The target is a DUF5610 domain-containing protein from Ferrovum.

Target sequence: MNSPRQYPEHEHLDAGLTHIQQALDQGHLAGGAARGLLYGLTETLGVLLGDPALPDQLRDGYQGLMDNARALQQRLNEH

Starting antibody Fv, with heavy (HC) and light (LC) chains each numbered sequentially: VH: EVQLVQSGAEVKKPGSSVKVSCKASGGNFRLYAISWVRQAPGQGLEWMGGIKIILGTTNYAQKFQGRVTITADESTSTAYMELSSLRSEDTAVYYCARIEFLLLFKPISWGQGTLVTVSS VL: NFMLTQPHSVSESPGKTVTISCTRSSGSIGDSFVYWYQQRPGSAPTTVIYRNDERPSGVPDRFSGSIDSSSNSASLTISGLKTEDEADYYCQSYESSFTIWVFGGGTKLTVL

Backbone model:
């Protein structure tokens, strides 16, 4: 029997998205580098959302983060 | 602050293997990428490979492809690097380094290093 | 893949300012974050700059980092040099979403 799987706090991942956006706004991060970071974030969220053991109470928060990350990806791709 | 504590120094014969451990404390281990970097005497830092813990994906520098295996154990917050078919030129200090996978909050933390000596 | 090129050595007197360059061979310096490490003899590296220009807690504000797109390079600047700053300094960046790490060759800083 394996130890219970730990899930990262939604706020930790949300802070990550916020830092990417702030770095873009400050000119400290090129759009190409931001796209790479966003792919990593959405890949992580995809693994978490695809976990059948993921508690339902975390699912809405992670889905919201996924939606926000994809919206930022969309904005970067339009320019 | 995240601490990375590595296993102790080893003396190995040519042709054998070595497995170095790197235990992380603090932070969220699943969000780490762990890189392994070595430094031969008097030389610079050389990247060997790394693992993204939550994704389970590994990547190796071409020089070490086929000889290095990097793994992680989430239950013990420990990463491992195994180097096989050791030669005298593999004598080096081996470091683990932790980066938050998304590069978002914390600077890279380094382990204390593990001296591996390969001699006949 | 790209290379990061650093000068082999730099030297300067205590109290003065030194700048160590880190030039990227292909792609843009802004495509990924640049990190700087200090390594004293016999010790593990420690991070002095992360994400181009940010200092970890405990690193003096006389250490600063920058990037310059026109020269495709990063710089570590140390002002008010102290003898304890004598060390090797490495820049590092990455490609493929942090998958592949690239180190500069290192710069030996001598404080005379």
């Amino acid at each position: 029997m394996n130890s219970p799987r730990q899930y990262p706090e939604h706020e930790h991942l949300d802070a990550g998205l916020t830092h990417i956006q702030q770095a873009l706004d400050q000119g400290h991060l090129a759009g190409g580098a931001a796209r790479g970071l966003l792919y990593g974030l959405t890949e992580t969220l995809g693994v978490l959302l695809g976990d059948p053991a993921l508690p339902d109470q975390l699912r809405d928060g992670y889905q919201g983060l996924m939606d926000n990350a994809r919206a930022l990806q969309q904005r970067l791709n339009e320019h | 602050e995240v601490q990375l504590v590595q296993s102790g120094a080893e003396v190995k014969k040519p042709g054998s293997s070595v497995k170095v451990s790197c235990k992380a404390s603090g932070g969220n281990f699943r969000l780490y990428a762990i890189s392994w970097v070595r430094q031969a005497p008097g030389q610079g830092l050389e990247w060997m490979g790394g693992i993204k813990i939550i994704l389970g994906t590994t990547n190796y520098a071409q020089k070490f492809q086929g000889r290095v295996t990097i793994t992680a154990d989430e239950s013990t917050s420990t990463a491992y690097m195994e180097l096989s078919s050791l030669r005298s030129e593999d004598t080096a200090v081996y470091y683990c380094a932790r980066i938050e996978f998304l590069l978002l909050f914390k600077p890279i933390s380094w382990g204390q290093g593990t001296l591996v000596t390969v001699s006949s | 893949n790209f290379m990061l090129t650093q000068p082999h050595s730099v030297s300067e007197s205590p109290g003065k300012t030194v700048t160590i360059s880190c030039t990227r061979s292909s792609g843009s310096i802004g495509d990924s974050f640049v990190y700087w490490y200090q390594q004293r003899p016999g010790s593990a590296p420690t991070t002095v700059i992360y994400r181009n220009d940010e200092r970890p807690s405990g690193v003096p504000d006389r250490f600063s980092g920058s990037i310059d797109s026109s020269s495709n390079s990063a710089s570590l600047t140390i002002s008010g040099l102290k003898t304890e700053d004598e060390a090797d300094y490495y820049c590092q960046s990455y490609e493929s979403s942090f998958t592949i790490w690239v180190f500069g060759g290192g710069t030996k800083l001598t404080v005379l």

All structures and binding changes here are computed predictions, not measurements.

Design 1 carries HC N28L/LC S96D. HC N28, in CDR-H1, grazes target P8 and E9, while LC S96, in CDR-L3, has no steady contact. Under these mutations, predicted affinity goes up, and this design becomes the reference. HC L28 packs against target Q6 and P8, and LC G30 gains a backbone hydrogen bond with target A30. LC D96 stays out of contact. Leucine plausibly suits the nonpolar proline ring, though either mutation could be responsible.

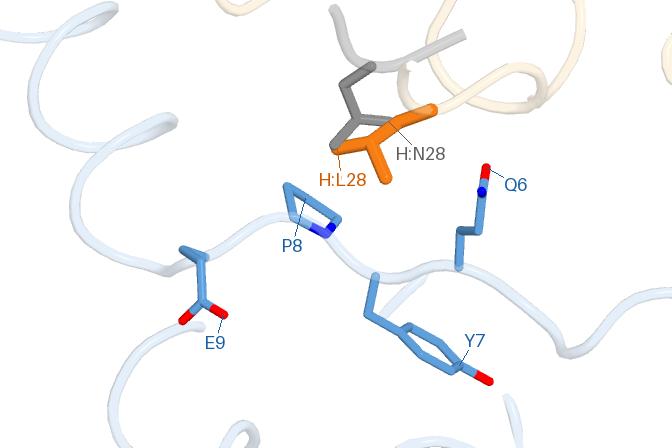
HC N28L beside target Q6, Y7, P8 and E9, with the old side chain gray, the new one orange and target residues blue. Only one of the repeated predictions is pictured each time, with dashes for its possible hydrogen bonds; the text follows the consensus of the predictions, so the two can differ.

Design 2 carries HC T58A/LC D31S. HC T58, in CDR-H2, has no lasting contact, and LC D31, in CDR-L1, brushes target A30 and A33. The predicted effect on binding is strongly unfavorable. The variant cannot be placed reliably on the target, so contacts offer no explanation.

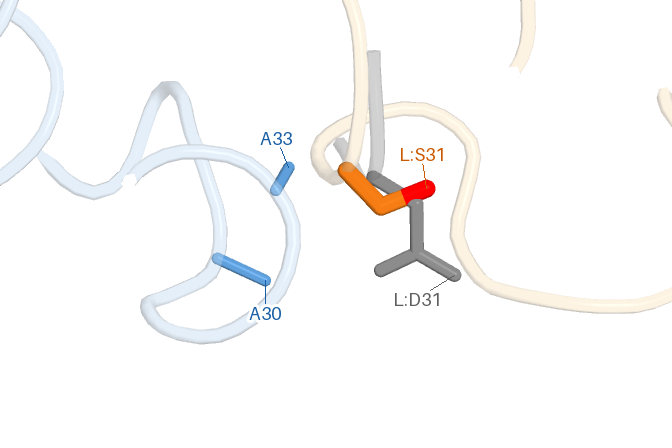
LC D31S near target A30 and A33, with the variant laid onto the reference pose.

Design 3 carries LC D31S/D96N, replacing one aspartate that skims target A30 and A33 and another without a steady partner. The variant's predicted affinity decreases. Contacts are unchanged and do not explain this, although the loss of negative charge may matter.

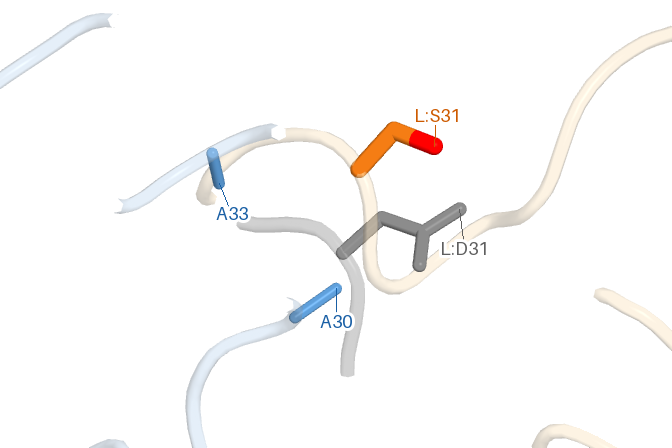
LC D31S with target A30 and A33.

Design 4 carries HC L28N/LC D96G. HC L28 rests on target Q6 and P8, and LC D96 has no regular contact. In the model, the pair seems to hurt binding. HC N28 only grazes target Q6, Y7 and P8, and hydrogen bonds from LC G30 and S97 to target A30 and G36 disappear. Poorer packing and a more flexible CDR-L3 are both possible causes.

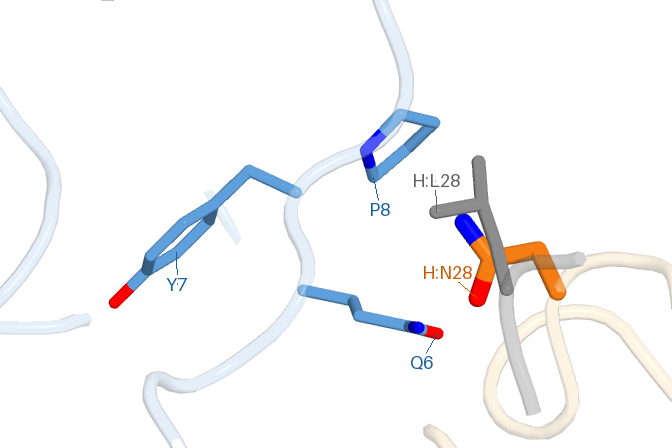
HC L28N beside target Q6, Y7 and P8.

Design 5 carries HC G27S/L104K. The HC G27 backbone hydrogen-bonds to target Q6, and HC L104, in CDR-H3, lies against target L37. This binder is a weaker predicted hit than the reference. HC S27 just brushes target Q6, whose hydrogen bond passes to the HC L28 backbone. HC K104 leaves target L37 and skims H19. Despite some new packing elsewhere, trading a leucine pairing for a charged side chain is probably costly.

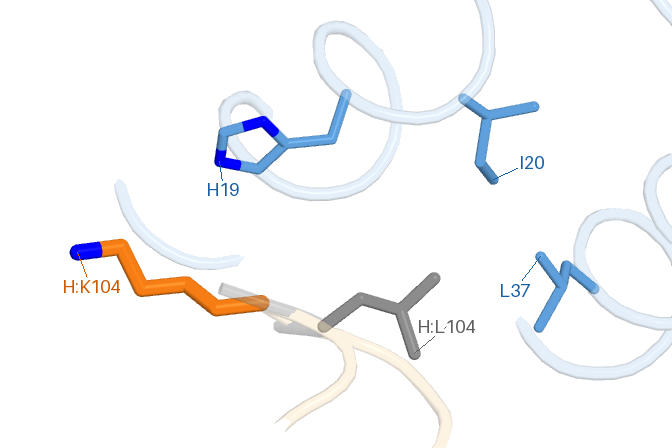
HC L104K with target H19, I20 and L37.

Design 6 carries HC L104H/LC G30I. HC L104 meets target L37, and LC G30 shares a backbone hydrogen bond with target A30. Versus the reference, it is predicted to bind about equally well and is not kept. HC H104 loses steady contact. LC I30 keeps the bond and covers target H28, L29 and A30, while LC I67 also reaches H28. The gain may offset the loss.

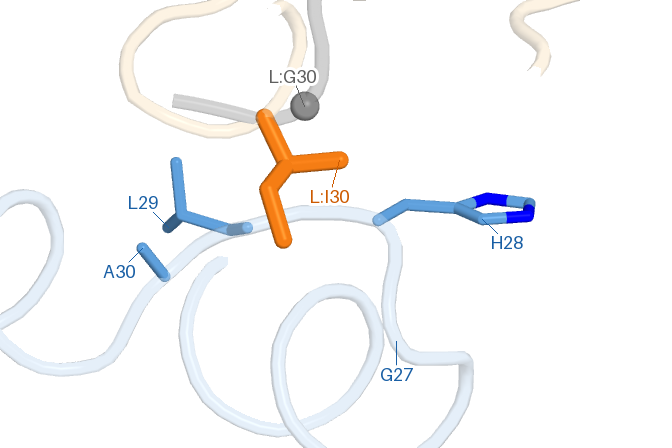
LC G30I beside target G27, H28, L29 and A30.

Design 7 carries LC G30V/F98I. The glycine bonds to the target A30 backbone, and LC F98, in CDR-L3, sits on target L37. Under this pair, predicted affinity holds steady, and the reference stays. LC V30 retains the bond and adds packing with target H28, L29 and A30, while LC I98 still meets L37. Extra contact at LC 30 again brings no net gain, though the smaller LC I98 could mask one.

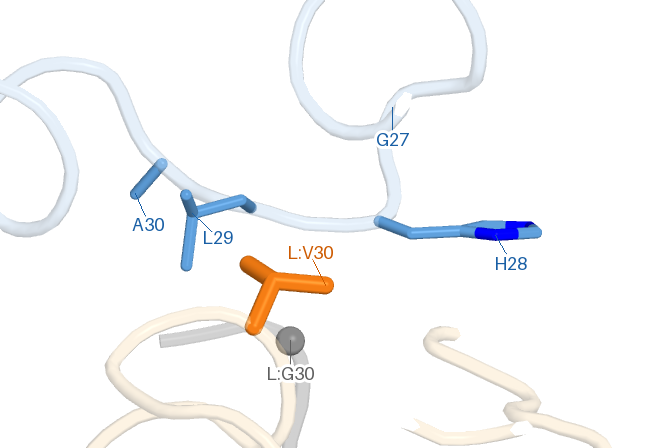
LC G30V beside target G27, H28, L29 and A30.

Design 8 carries HC L28F/L31D, changing two CDR-H1 leucines that press on target P8. The computed effect on binding is unfavorable. HC F28 merely grazes target Q6, and HC D31 has no stable contact. The proline seems better served by aliphatic side chains than by this ring and carboxylate.

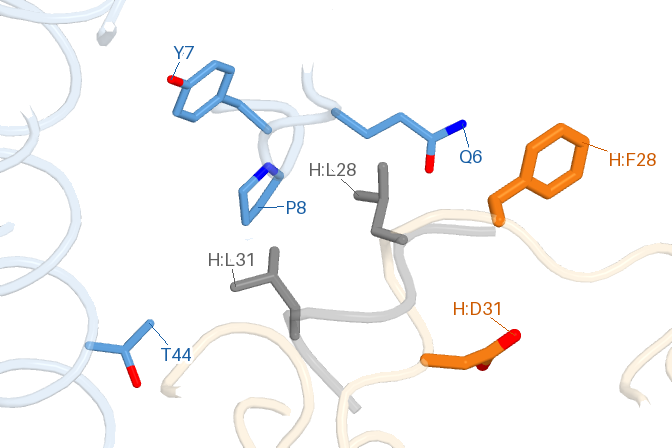
HC L28F/L31D with target Q6, Y7, P8 and T44.

Design 9 carries HC A33E/K106E, in CDR-H1 and CDR-H3. Neither original residue contacts the target consistently. The variant's predicted affinity increases, and it becomes the reference. Neither glutamate finds a steady partner. LC F98 gains target A33, while HC L103 loses target L13 and LC S97 loses its bond to target G36. These contacts do not clearly explain the gain, and the more negative charge may contribute.

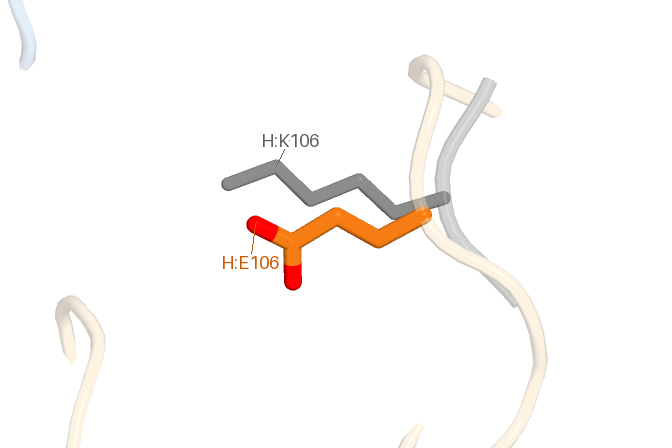
HC K106E, with no target residue close enough to draw.

Design 10 carries HC F101D/LC R51Y. HC F101, in CDR-H3, lightly touches target G40 and T44. LC R51, in CDR-L2, lies against target H19 and hydrogen-bonds to it. The pair seems to hurt modelled binding. HC D101 bonds to target T44, while LC Y51 keeps only the packing with H19. The new bond may not repay the cost of stripping water from a carboxylate.

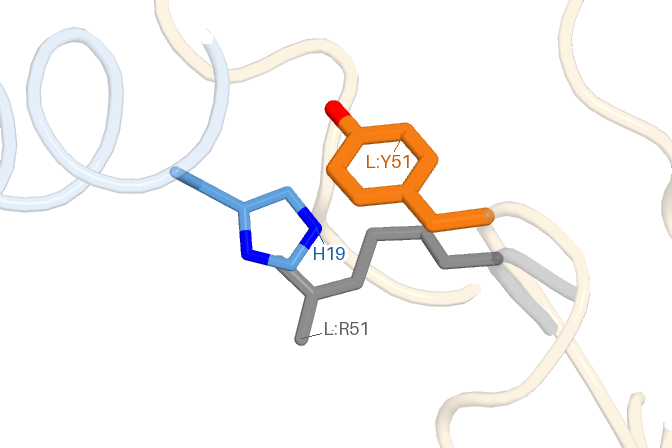
LC R51Y beside target H19.

Design 11 carries HC L28D/L31A, where both leucines rest on target P8. This binder is predicted to be a weaker hit than the reference. HC D28 packs with target Q6 instead, and HC A31 hardly reaches P8. The pose shifts, giving HC L104 contact with target I20 and L41 but taking HC F105 off A15 and H19. Lost nonpolar cover on the proline is a likely contributor.

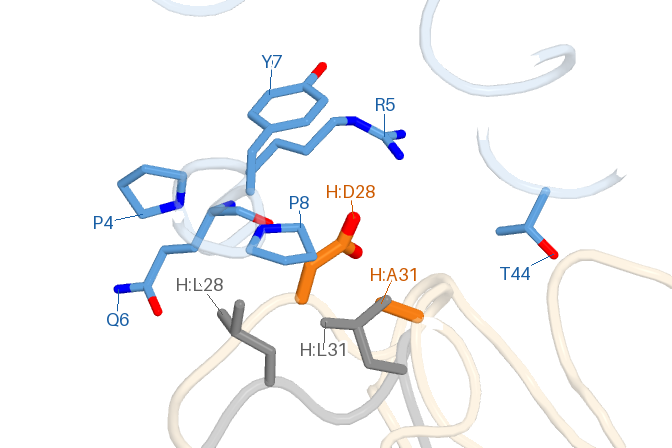
HC L28D/L31A with target P4 through P8 and T44.

Design 12 carries HC L28R/F105H. HC L28 contacts target P8, and HC F105, in CDR-H3, lies across target A15 and H19. Versus the reference, it is expected to bind worse. HC R28 only skims target E9, and HC H105 skims target H12 and G16. Both more polar replacements give up packing, which probably explains the decline.

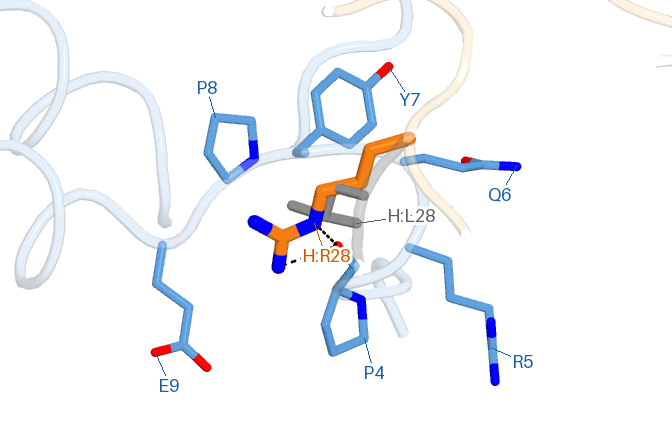
HC L28R along target P4 through E9.

Design 13 carries HC L55D/LC F98M. HC L55, in CDR-H2, leans on target E43, and LC F98 on target A33 and L37. Under these mutations, computed affinity goes down. HC D55 loses contact, and LC M98 retains only target L37. The pose moves, separating HC I54 from target L48 and HC F105 from target H19. Repulsion between the aspartate and target E43 may contribute.

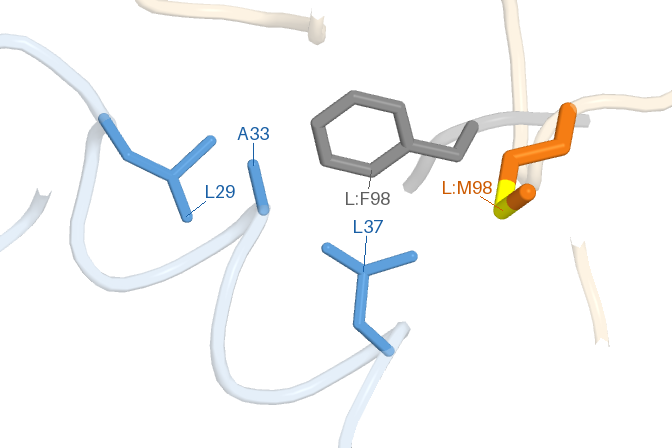
LC F98M with target L29, A33 and L37.

Design 14 carries HC L28N/LC D31S. The leucine sits on target P8, and the aspartate grazes target A30 and A33. The predicted effect on binding is unfavorable. HC N28 packs against target Q6 and bonds to its backbone, but HC R30 loses its own bond there, and HC F105 leaves target A15 and H19. LC S31 keeps the same light contacts. The new bond apparently cannot compensate, though the lost charge could also matter.

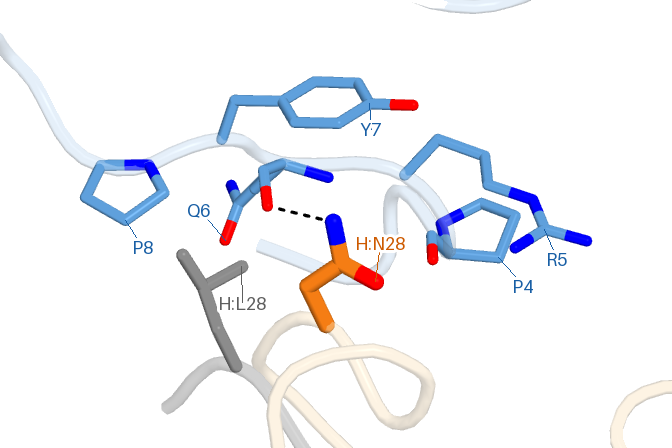
HC L28N along target P4 through P8.

Design 15 carries HC R30N/LC R51G. HC R30, in CDR-H1, packs against target Q6 and bonds to its backbone, while LC R51 packs and bonds with target H19. The variant's modelled affinity increases, making it the reference. HC N30 preserves the backbone bond, and LC G51 has no steady contact. HC L28, L31 and L55 gain target H12, L13 and T44, respectively, while HC F105 loses A15. Removing two long cations may let the loops settle and ease repulsion from target R5, which lies near HC R30 in the starting design.

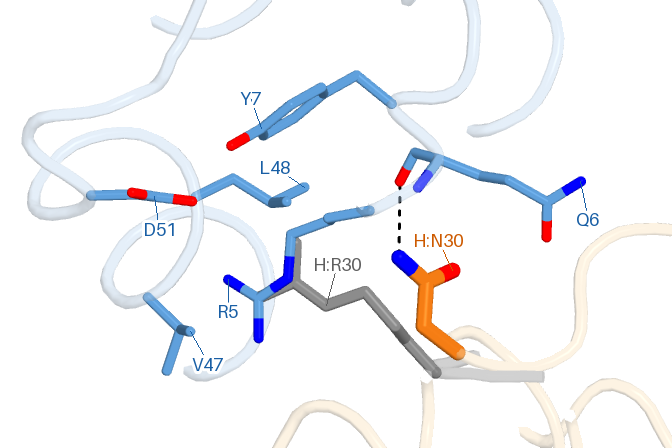
HC R30N with target R5, Q6, Y7, V47, L48 and D51.

Design 16 carries HC L103I/L104G. HC L103 touches target A15 and bonds through its backbone to target H19, while HC L104 covers target L37. In the prediction, this seems to hurt binding. HC I103 only brushes target L37, and HC G104 has no lasting contact. The shifted pose gives HC F101 and L102 new packing but breaks the bond between HC E100 and target H12. The leucines probably help seat the loop.

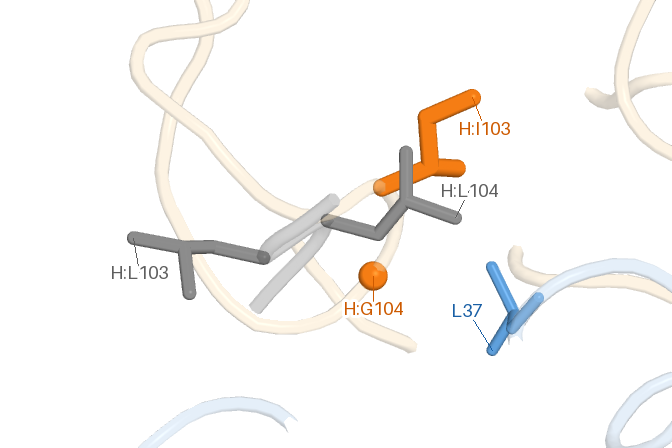
HC L103I/L104G near target L37, with the old binder laid onto the new pose.

Design 17 carries HC L104F/F105V, at residues lying against target L37 and H19, respectively. This binder is a weaker computed hit than the reference. Both contacts survive, but HC L55 loses target T44 and HC L103 loses target A15. Shape appears to matter here as well as hydrophobicity.

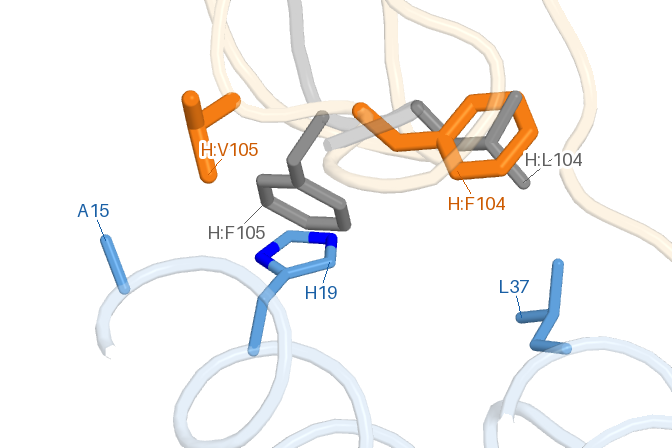
HC L104F/F105V with target A15, H19 and L37.

Design 18 carries HC F105L/LC D31L. HC F105 rests on target H19, and LC D31 skims target L29, A30 and A33. Versus the reference, it is predicted to bind worse. Both leucines keep those contacts, but the HC L103 backbone loses its bond to target H19. The missing ring, the missing charge or both could be responsible.

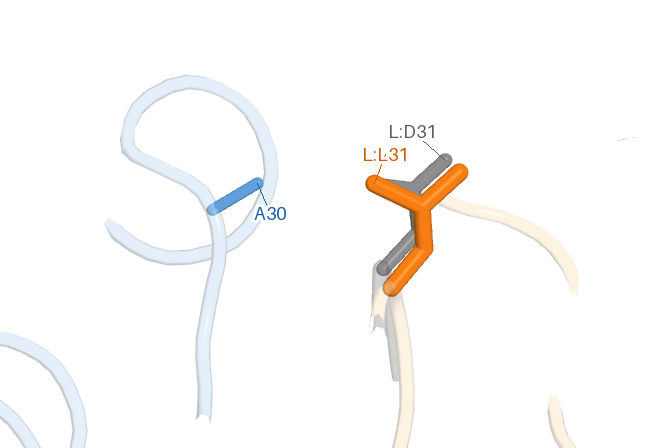
LC D31L beside target A30.

The best overall is design 15, predicted to bind far better than the start, with a moderately confident interface. It carries HC N28L/R30N/A33E/K106E and LC R51G/S96D.

Final sequence: VH: EVQLVQSGAEVKKPGSSVKVSCKASGGLFNLYEISWVRQAPGQGLEWMGGIKIILGTTNYAQKFQGRVTITADESTSTAYMELSSLRSEDTAVYYCARIEFLLLFEPISWGQGTLVTVSS VL: NFMLTQPHSVSESPGKTVTISCTRSSGSIGDSFVYWYQQRPGSAPTTVIYGNDERPSGVPDRFSGSIDSSSNSASLTISGLKTEDEADYYCQSYEDSFTIWVFGGGTKLTVL

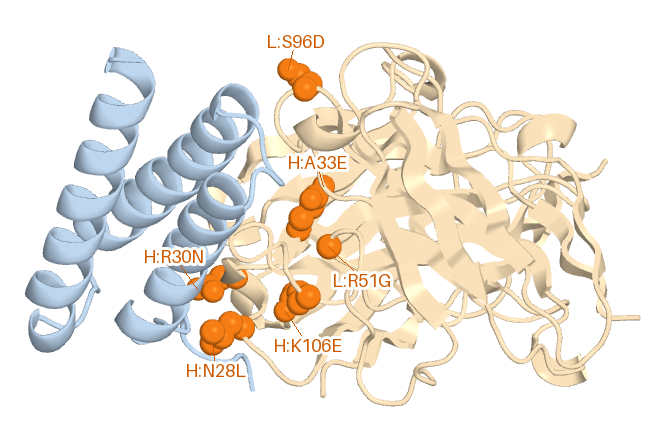
The final complex, with the target pale blue, the binder pale orange and side chains that differ from the start as orange spheres.

The predictions favor a largely hydrophobic interface. Leucines at HC 28 and 31 cover target Q6, P8, H12 and L13, and HC I54 and L55 meet target E43, T44, V47 and L48. Leucines at HC 102 to 104 engage target A15, L37, G40, L41 and T44. Phenylalanine at HC 105 suits target H19, and a sizeable nonpolar residue at LC 98 suits target L37. Polar support comes from HC N30, E74 and E100, paired with the target's Q6 backbone, R5 and H12.

The predictions also lean toward a more negative binder, with acids at LC 31 and 96 and HC 33 and 106, and smaller neutral residues at HC 30 and LC 51. They disfavor charges at HC 28, 31, 55, 101 and 104, and most reshaping of HC 103 to 105. Because every design changes two residues, each single-position preference remains an inference.